Mutations in a minibinder against a cytochrome c oxidase subunit

The target was a cytochrome c oxidase subunit from Theria.

Target sequence: LLESAMSNYSTPPFDPRFPNQNQTRNCYQNFLDFHRCTKIMKRRGKDSSPCDYYRKVYHSLCPLSWVQRWTDQIREGTFPGKI

Starting binder sequence: GPLSVEELVAQVEDPDLRELLEILVRMARHNEDTKQRMRAQADLFEAAEDEETLEDIVDMAQGRGGPEPPPFSFEDLKQFAKIFVRVQAALEAQ

Predicted complex (target, then binder):
């Protein structure tokens, strides 16, 4: 059946900052890394393609509902992380 | 001749930043995801214009996301950024 469009989905990349199984923190940090990366690159007028690695990681680690909530918080100015 | 990766890492004066880079180098030599992360981080360091941006990039490398700046001086951050870019370039050349 039907996982074929998702067959590119792989085991999450190993991140040495989170060698234990703390994948909630790993997810959150990569979400944060992506948004910090894009802000830095946009401020310099540079292409954001280097940030795609972070997007790939958090997309594979994070539940969609968490991503939607955090994205809303960024838009509203209530996100707790430094961006 | 050009310095080896190990010689470059040894030039990092702050011991915590030196240890961070040692770990990243060791992993990058046989982990492609770590290489990709280091490449992104090197591009960020090259784009950095100020202390706050350097602090953010180092926080990203350490997996920190809190509001407090990392406990490194601006001079240590500048040195780390320069060495990091050179180390990443040397790793890509291998």
């Amino acid at each position: 059946l039907l996982e074929s469009a998702m067959s590119n989905y792989s085991t999450p990349p190993f991140d040495p900052r989170f060698p234990n199984q703390n994948q909630t923190r790993n997810c959150y940090q990569n979400f944060l890394d992506f948004h910090r990366c894009t802000k830095i690159m946009k401020r310099r007028g540079k292409d954001s393609s280097p940030c795609d690695y972070y997007r790939k990681v958090y997309h594979s680690l994070c539940p969609l509902s968490w991503v939607q909530r955090w994205t809303d918080q960024i838009r509203e100015g209530t996100f707790p992380g430094k961006i | 001749g050009p310095l080896s990766v190990e010689e470059l890492v040894a030039q990092v004066e702050d011991p915590d930043l030196r240890e961070l880079l040692e770990i990243l180098v060791r992993m990058a030599r046989h982990n492609e995801d770590t290489k990709q992360r280091m490449r992104a981080q090197a591009d960020l360091f090259e784009a950095a214009e100020d202390e706050e941006t350097l602090e953010d990039i180092v926080d990203m490398a350490q997996g920190r996301g809190g509001p407090e700046p990392p406990p490194f001086s601006f001079e240590d951050l500048k040195q780390f950024a320069k060495i990091f870019v050179r180390v990443q370039a040397a790793l890509e050349a291998q």

Every structure and every effect on binding described here was a computed prediction, and none was measured.

The first step made E46V, Q62K and R64V in the starting binder, the initial reference (the best design so far). E46 had no stable contact, Q62 grazed target R17, and loop residue R64 made backbone hydrogen bonds to target Q29 and R36. Predicted binding went down, and the reference stayed. The variant could not be placed confidently on the target, so no contacts could explain the drop.

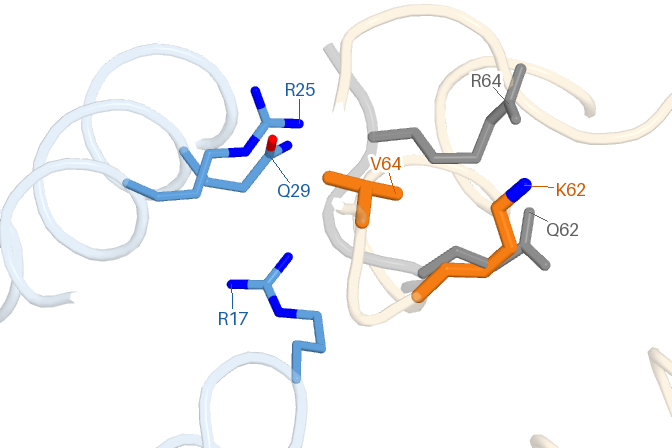
Binder R64V and Q62K, laid onto the earlier pose near target R17, R25 and Q29, with old side chains gray, new ones orange and target residues blue. Only one of the repeated predictions is pictured each time, with dashes for its possible hydrogen bonds; the text goes by what most predictions agree on, which may be fewer bonds.

The second step combined L24T in binder helix 2 with D59A in helix 4. L24 had brushed target P16, and D59 target Q29 and R36. The pair was expected to lower affinity and was dropped. No reliable pose emerged. Removing a negative charge near target R36 may have contributed.

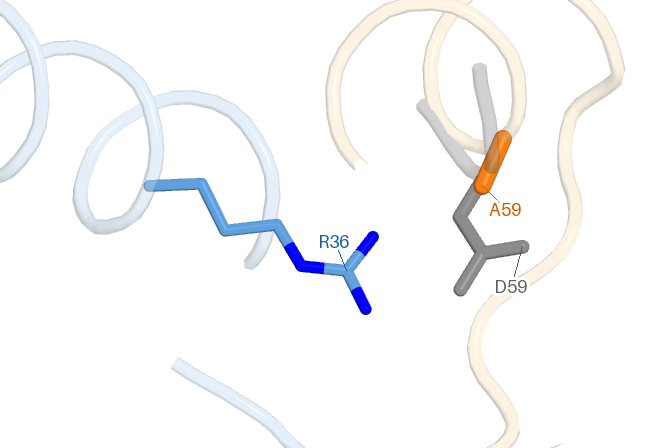
Binder D59A beside target R36.

The third step made T53E in helix 4, where threonine had rested against target I40 and hydrogen-bonded to target R43. In summary, the prediction was a large improvement, and this variant became the reference. Glutamate kept the contact with target I40 and formed salt bridges to target R43 and R44. Its longer side chain probably offered a nonpolar stem to the isoleucine while carrying a charge out to the arginines. Binder D50 also gained a salt bridge to target R43, while binder A47 lost a backbone hydrogen bond to target R44.

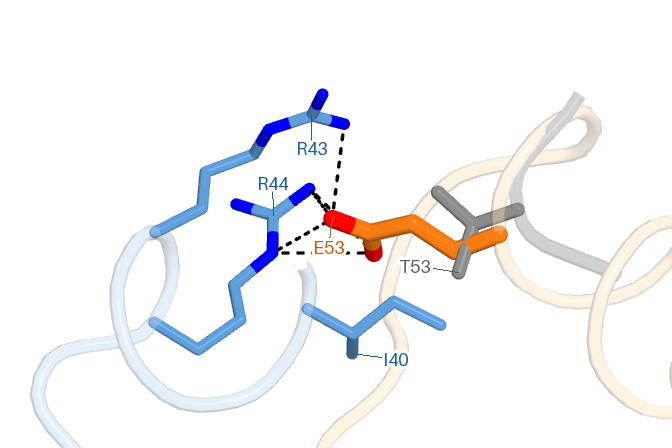
Binder T53E with target I40, R43 and R44.

The fourth step paired E49M, in a loop, with A61L in helix 4. E49 had lain against target R44 in a salt bridge, and A61 had grazed target R17. Relative to the reference, the modelled interaction was neither stronger nor weaker, and neither mutation was kept. Methionine still lay against target R44, leucine only grazed target R17, and binder Q41 gained a hydrogen bond to target Y54. The salt bridge was perhaps dispensable, or its loss was offset.

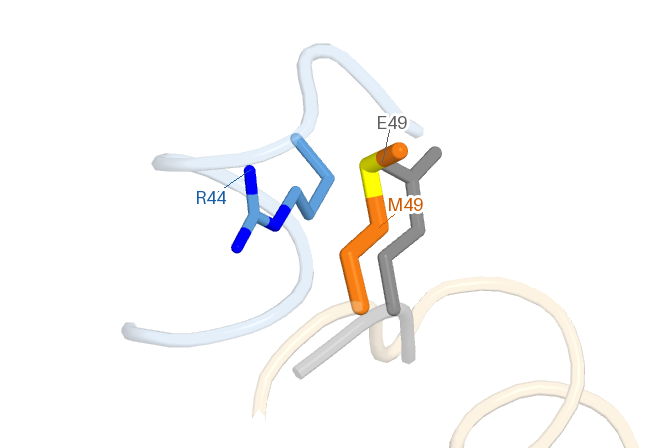
Binder E49M beside target R44.

The fifth step looked at L44V, E53W and A61E. L44, in helix 3, had nestled against target C37, I40 and M41, E53 had bridged target R43 and R44, and A61 had brushed target R17. The predicted call was greatly reduced binding, so the reference stood. There was no trustworthy pose. Valine may have underfilled a hydrophobic patch, and tryptophan could not form the salt bridges, but the effects were not separated.

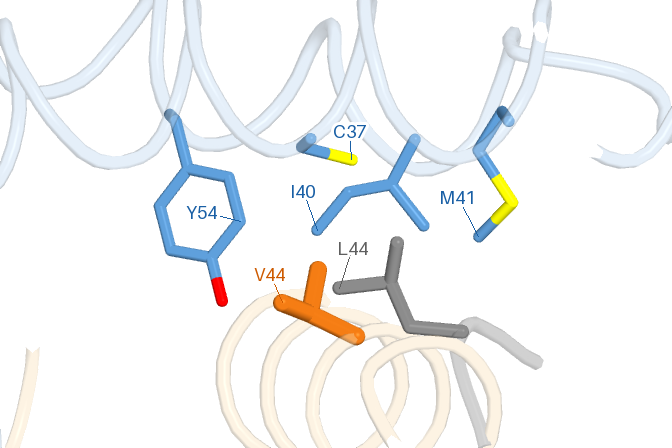
Binder L44V among target C37, I40, M41 and Y54.

The sixth step made I57V and A61K in helix 4. I57 had pressed against target I40, and A61 had lightly touched target R17. Predicted binding fell sharply, and both were discarded. The pose was uncertain. Shortening the isoleucine could have loosened the packing, and lysine could have been repelled by target R17.

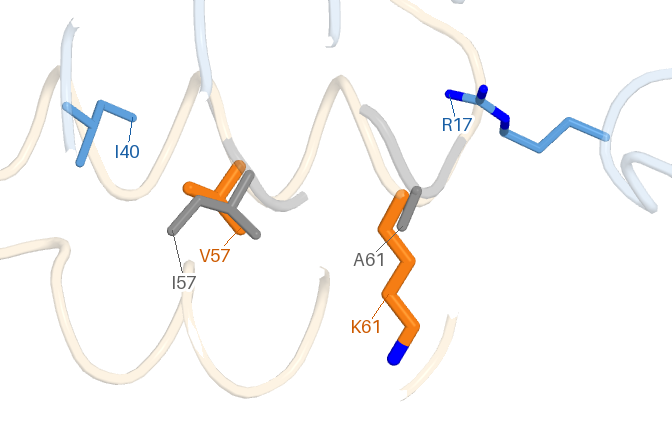
Binder I57V and A61K with target R17 and I40.

The seventh step made G65L and P67L in the loop after helix 4. G65 had shared a backbone-to-backbone hydrogen bond with target K82, which P67 only grazed. The pair was expected to raise affinity, and both joined E53 in the reference. L65 now packed against target R25, Y28 and L32, while L67 had no lasting contact. The new hydrophobic packing was the likelier cause, although it was not tested alone. Some contacts were lost, including the salt bridge from binder D50 to target R43.

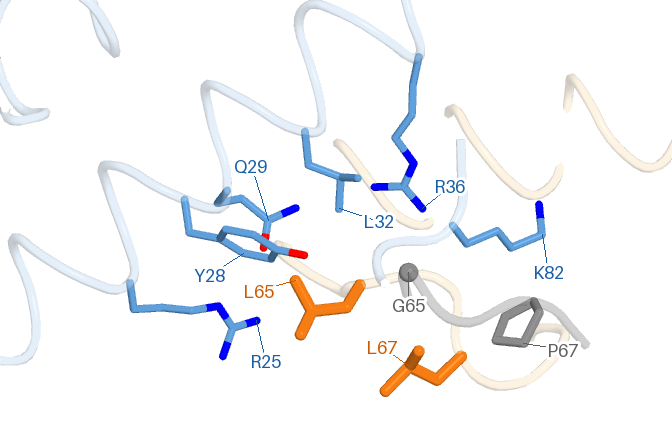
Binder G65L and P67L with target R25, Y28, Q29, L32, R36 and K82.

The eighth step combined L44Y with the loop mutations G63Q and G66Y. L44 had sat against target C37, I40 and M41, G63 had made a backbone hydrogen bond to target R25, and G66 had skimmed target R36 and K82. The prediction amounted to a large setback, and none was kept. The binder could not be positioned with confidence. Tyrosine may have crowded the leucine's site, or replacing the glycines may have strained the loop.

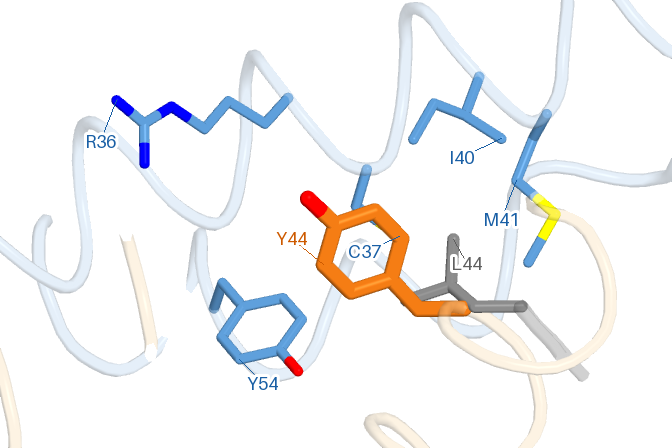
Binder L44Y among target R36, C37, I40, M41 and Y54.

The ninth step made D59E and R64N. In the reference, D59 formed a salt bridge with target R36, and R64 made backbone hydrogen bonds to target Q29 and R36. The modelled interaction became much weaker than that of the reference, which stayed. E59 kept the salt bridge, but N64 only grazed target Q29 and D33. The pose shifted, and binder L65 left target Y28. Since the acid's contact survived, a disturbed loop seemed the likelier cause.

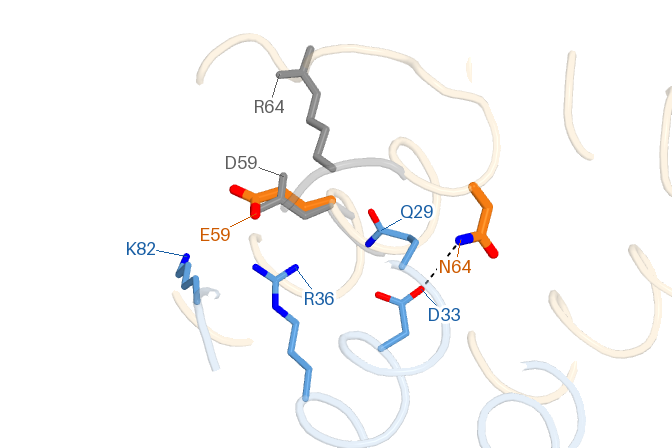
Binder R64N and D59E near target Q29, D33, R36 and K82, with the old binder laid onto the new pose.

The tenth step examined L24M and G63N. L24 had no persistent contact in this reference, and G63 had its backbone hydrogen bond to target R25. The predicted call was much poorer binding, and the pair was dropped. In a shifted pose, N63 merely brushed target Q29 and R36, binder R64 lost its backbone hydrogen bonds, and binder L65 lost target Y28. The loop's grip seemed to have loosened, though either mutation could have been responsible.

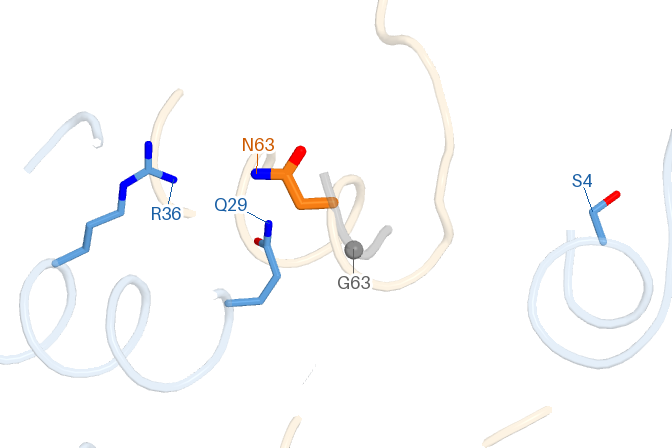
Binder G63N with target S4, Q29 and R36.

The eleventh step combined M27R, D56T and G63N. M27, in helix 2, had no stable contact by then, D56 in helix 4 had a salt bridge to target K82, and G63 bonded to target R25. Predicted binding went up, and all three entered the reference. T56 packed against target R36 and I40, N63 kept the backbone hydrogen bond, and R27 found no steady partner. Threonine's packing may have outweighed the loss of the salt bridges from binder D56 and E52 to target K82, but no mutation was isolated. G63N had now appeared in both a gain and a loss, suggesting that the accompanying mutations mattered.

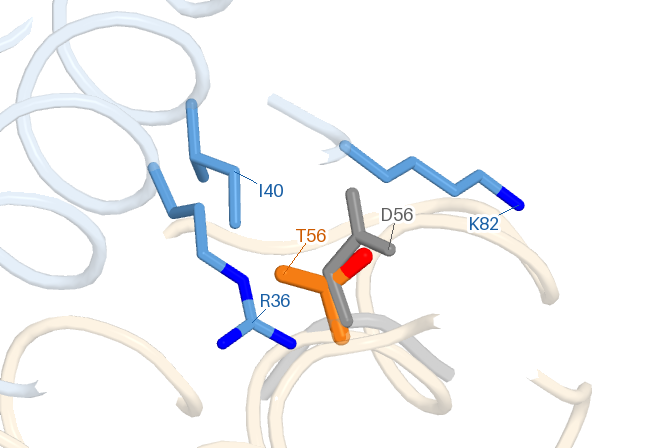
Binder D56T with target R36, I40 and K82.

The twelfth step made Q11E, N63G and R64S. Q11, in helix 1, had no lasting contact, while backbone hydrogen bonds tied N63 to target R25 and R64 to target Q29 and R36. The set was expected to lower affinity and was not kept. None of the new residues held a contact, and binder L65 lost target Y28 and L32. Glycine at 63 had supported the loop earlier, which made R64S the likelier culprit.

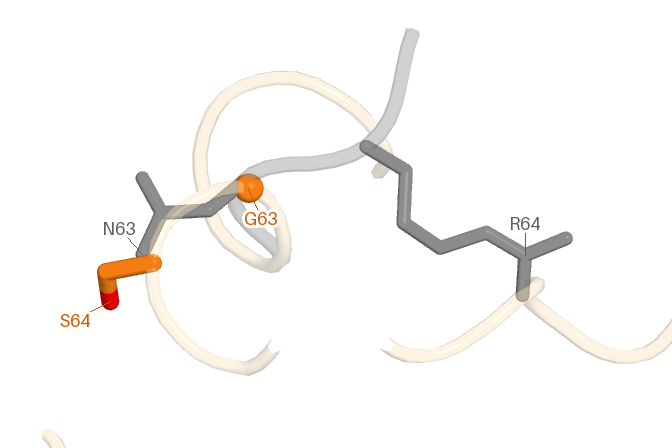
Binder R64S and N63G, with the old binder laid onto the new pose and no target residue near enough to draw.

The thirteenth step made D50L in the loop before helix 4. In this reference, D50 had salt bridges to target R43 and R44. The computed result was a large setback, so aspartate stayed. Leucine only grazed target R44, the pose moved, and binder R64 and L65 lost contacts too. The acid probably helped hold the whole binder in position, a job that an uncharged leucine could not do against arginines.

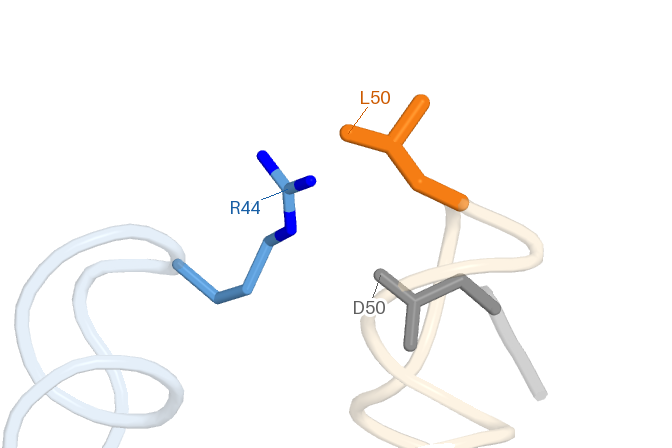
Binder D50L near target R44, with the old binder laid onto the new pose.

The fourteenth step made G66W, at a loop glycine that had skimmed target R36 and K82. Relative to the reference, the predicted interaction was weaker, and glycine was retained. Tryptophan found no stable contact, while binder R64 lost its hydrogen bond to target R36 and binder L65 lost target L32. The loop may have needed a small or flexible residue here to seat those neighbours.

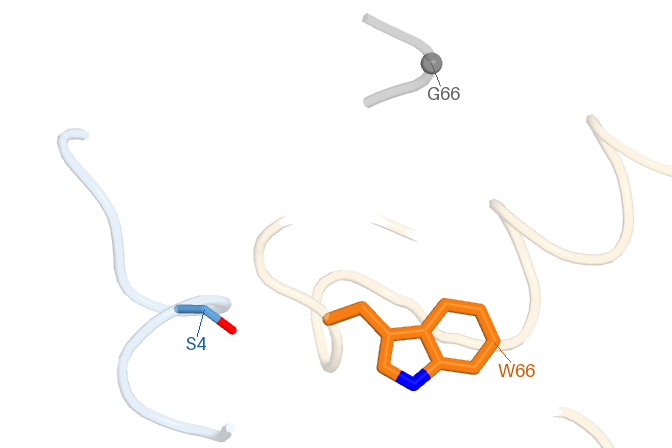
Binder G66W with target S4.

The fifteenth step looked at N63L, where asparagine had made the backbone hydrogen bond to target R25. The predicted call was a steep loss of binding, and N63 stayed. Leucine held no contact, binder R64 lost its backbone hydrogen bonds, and binder L65 left target Y28. Glycine and asparagine both adopt backbone angles that leucine disfavors, which may explain why each could support this loop in some designs.

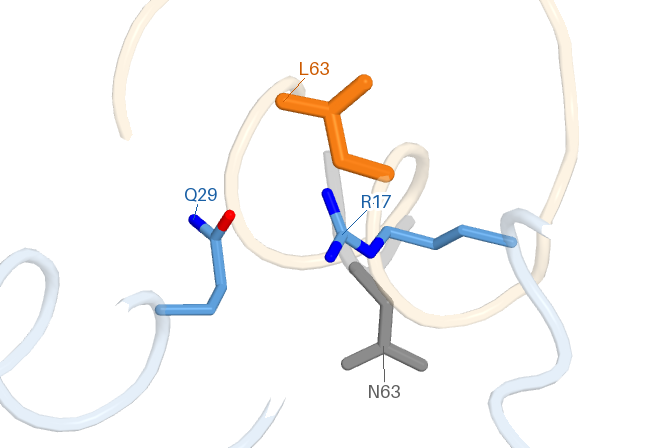
Binder N63L with target R17 and Q29.

The sixteenth step made A40F and D43V in helix 3 and M60L in helix 4. A40 had rested on target Y54, D43 on target P50, and M60 on target D33, R36 and Y54. Predicted binding went far down, and the reference held. F40 met target P50 instead, V43 grazed target M41, and L60 kept only target D33 and R36. Positions 40 and 60 had both lost target Y54, suggesting that small alanine and flexible methionine fitted around that ring better.

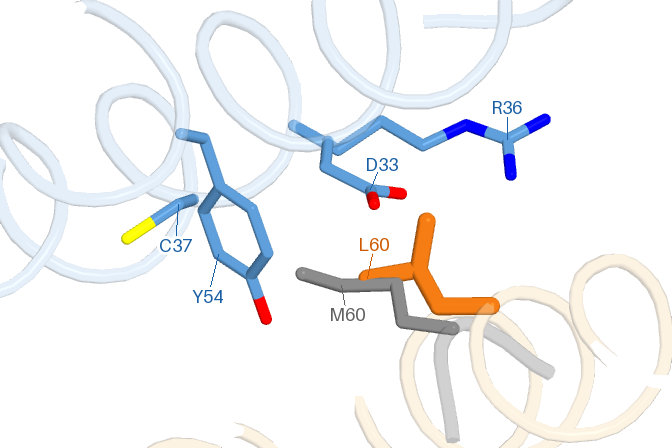
Binder M60L among target D33, R36, C37 and Y54.

The seventeenth step made D43A, where aspartate had leaned on target P50. It was expected to leave affinity about intact and was not carried forward. Alanine made the same contact, so the charge at this position was probably unimportant.

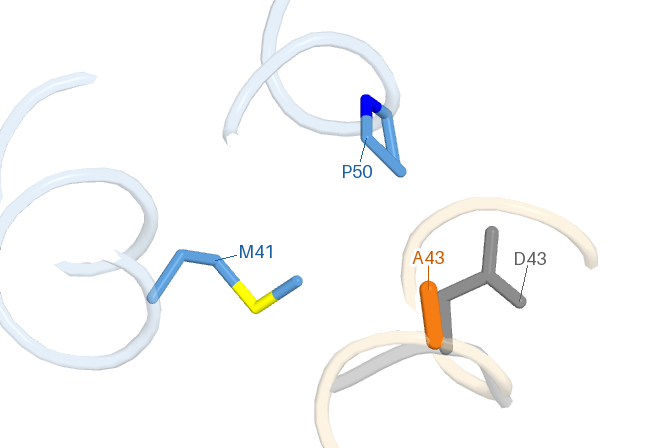
Binder D43A with target M41 and P50.

The eighteenth step paired M60F with L67Y. M60 had packed against target D33, R36 and Y54, while loop residue L67 had no steady partner. In summary, the prediction was a large setback, and neither was kept. No dependable pose was available to explain it. A rigid ring may have fitted poorly where methionine could bend, though L67Y could also have contributed.

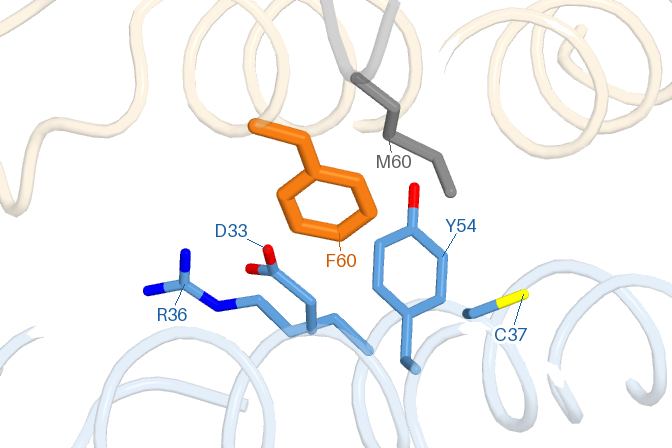
Binder M60F among target D33, R36, C37 and Y54.

The best design overall came from the eleventh step. It carried M27R, T53E, D56T, G63N, G65L and P67L, had a confidently modelled interface, and was predicted to bind far better than the start.

Final binder sequence: GPLSVEELVAQVEDPDLRELLEILVRRARHNEDTKQRMRAQADLFEAAEDEEELETIVDMAQNRLGLEPPPFSFEDLKQFAKIFVRVQAALEAQ

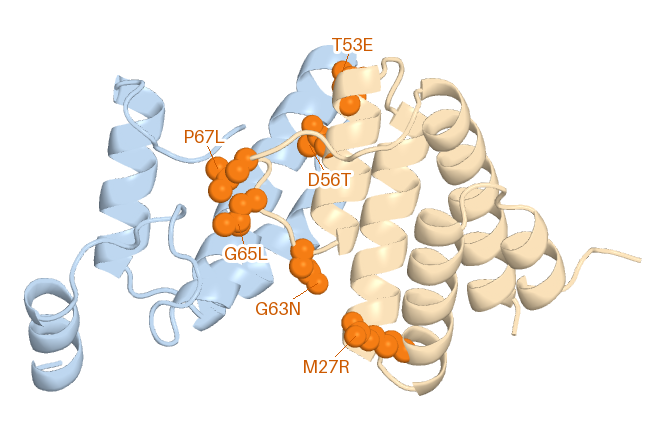
The whole final complex, with the target pale blue, the binder pale orange and side chains that differ from the start as orange spheres.

The predictions favored acidic side chains at binder positions 50 and 53, facing target R43 and R44, and single mutations supported both. Binder D59 supplied another salt bridge, to target R36, whereas the charges at binder 43 and perhaps 49 seemed optional.

They also favored closely fitted packing, with binder L44, T56 and I57 around target I40, and binder A40 and M60 against target Y54. Binder D33, Q36 and R37 covered target Y53 but were never varied. Variants that resized or reshaped binder 40, 44, 57 or 60 all fared far worse, although each carried other mutations.

In the binder loop, the predictions favored asparagine or glycine at 63, arginine at 64, leucine at 65 and glycine at 66. This arrangement allowed backbone hydrogen bonds to target R25, Q29 and R36 and hydrophobic packing against target Y28 and L32. The clearest things to avoid were a hydrophobic replacement for the acid at binder 50, leucine at 63 and a bulky ring at 66, each of which cost that loop some of its modelled contacts.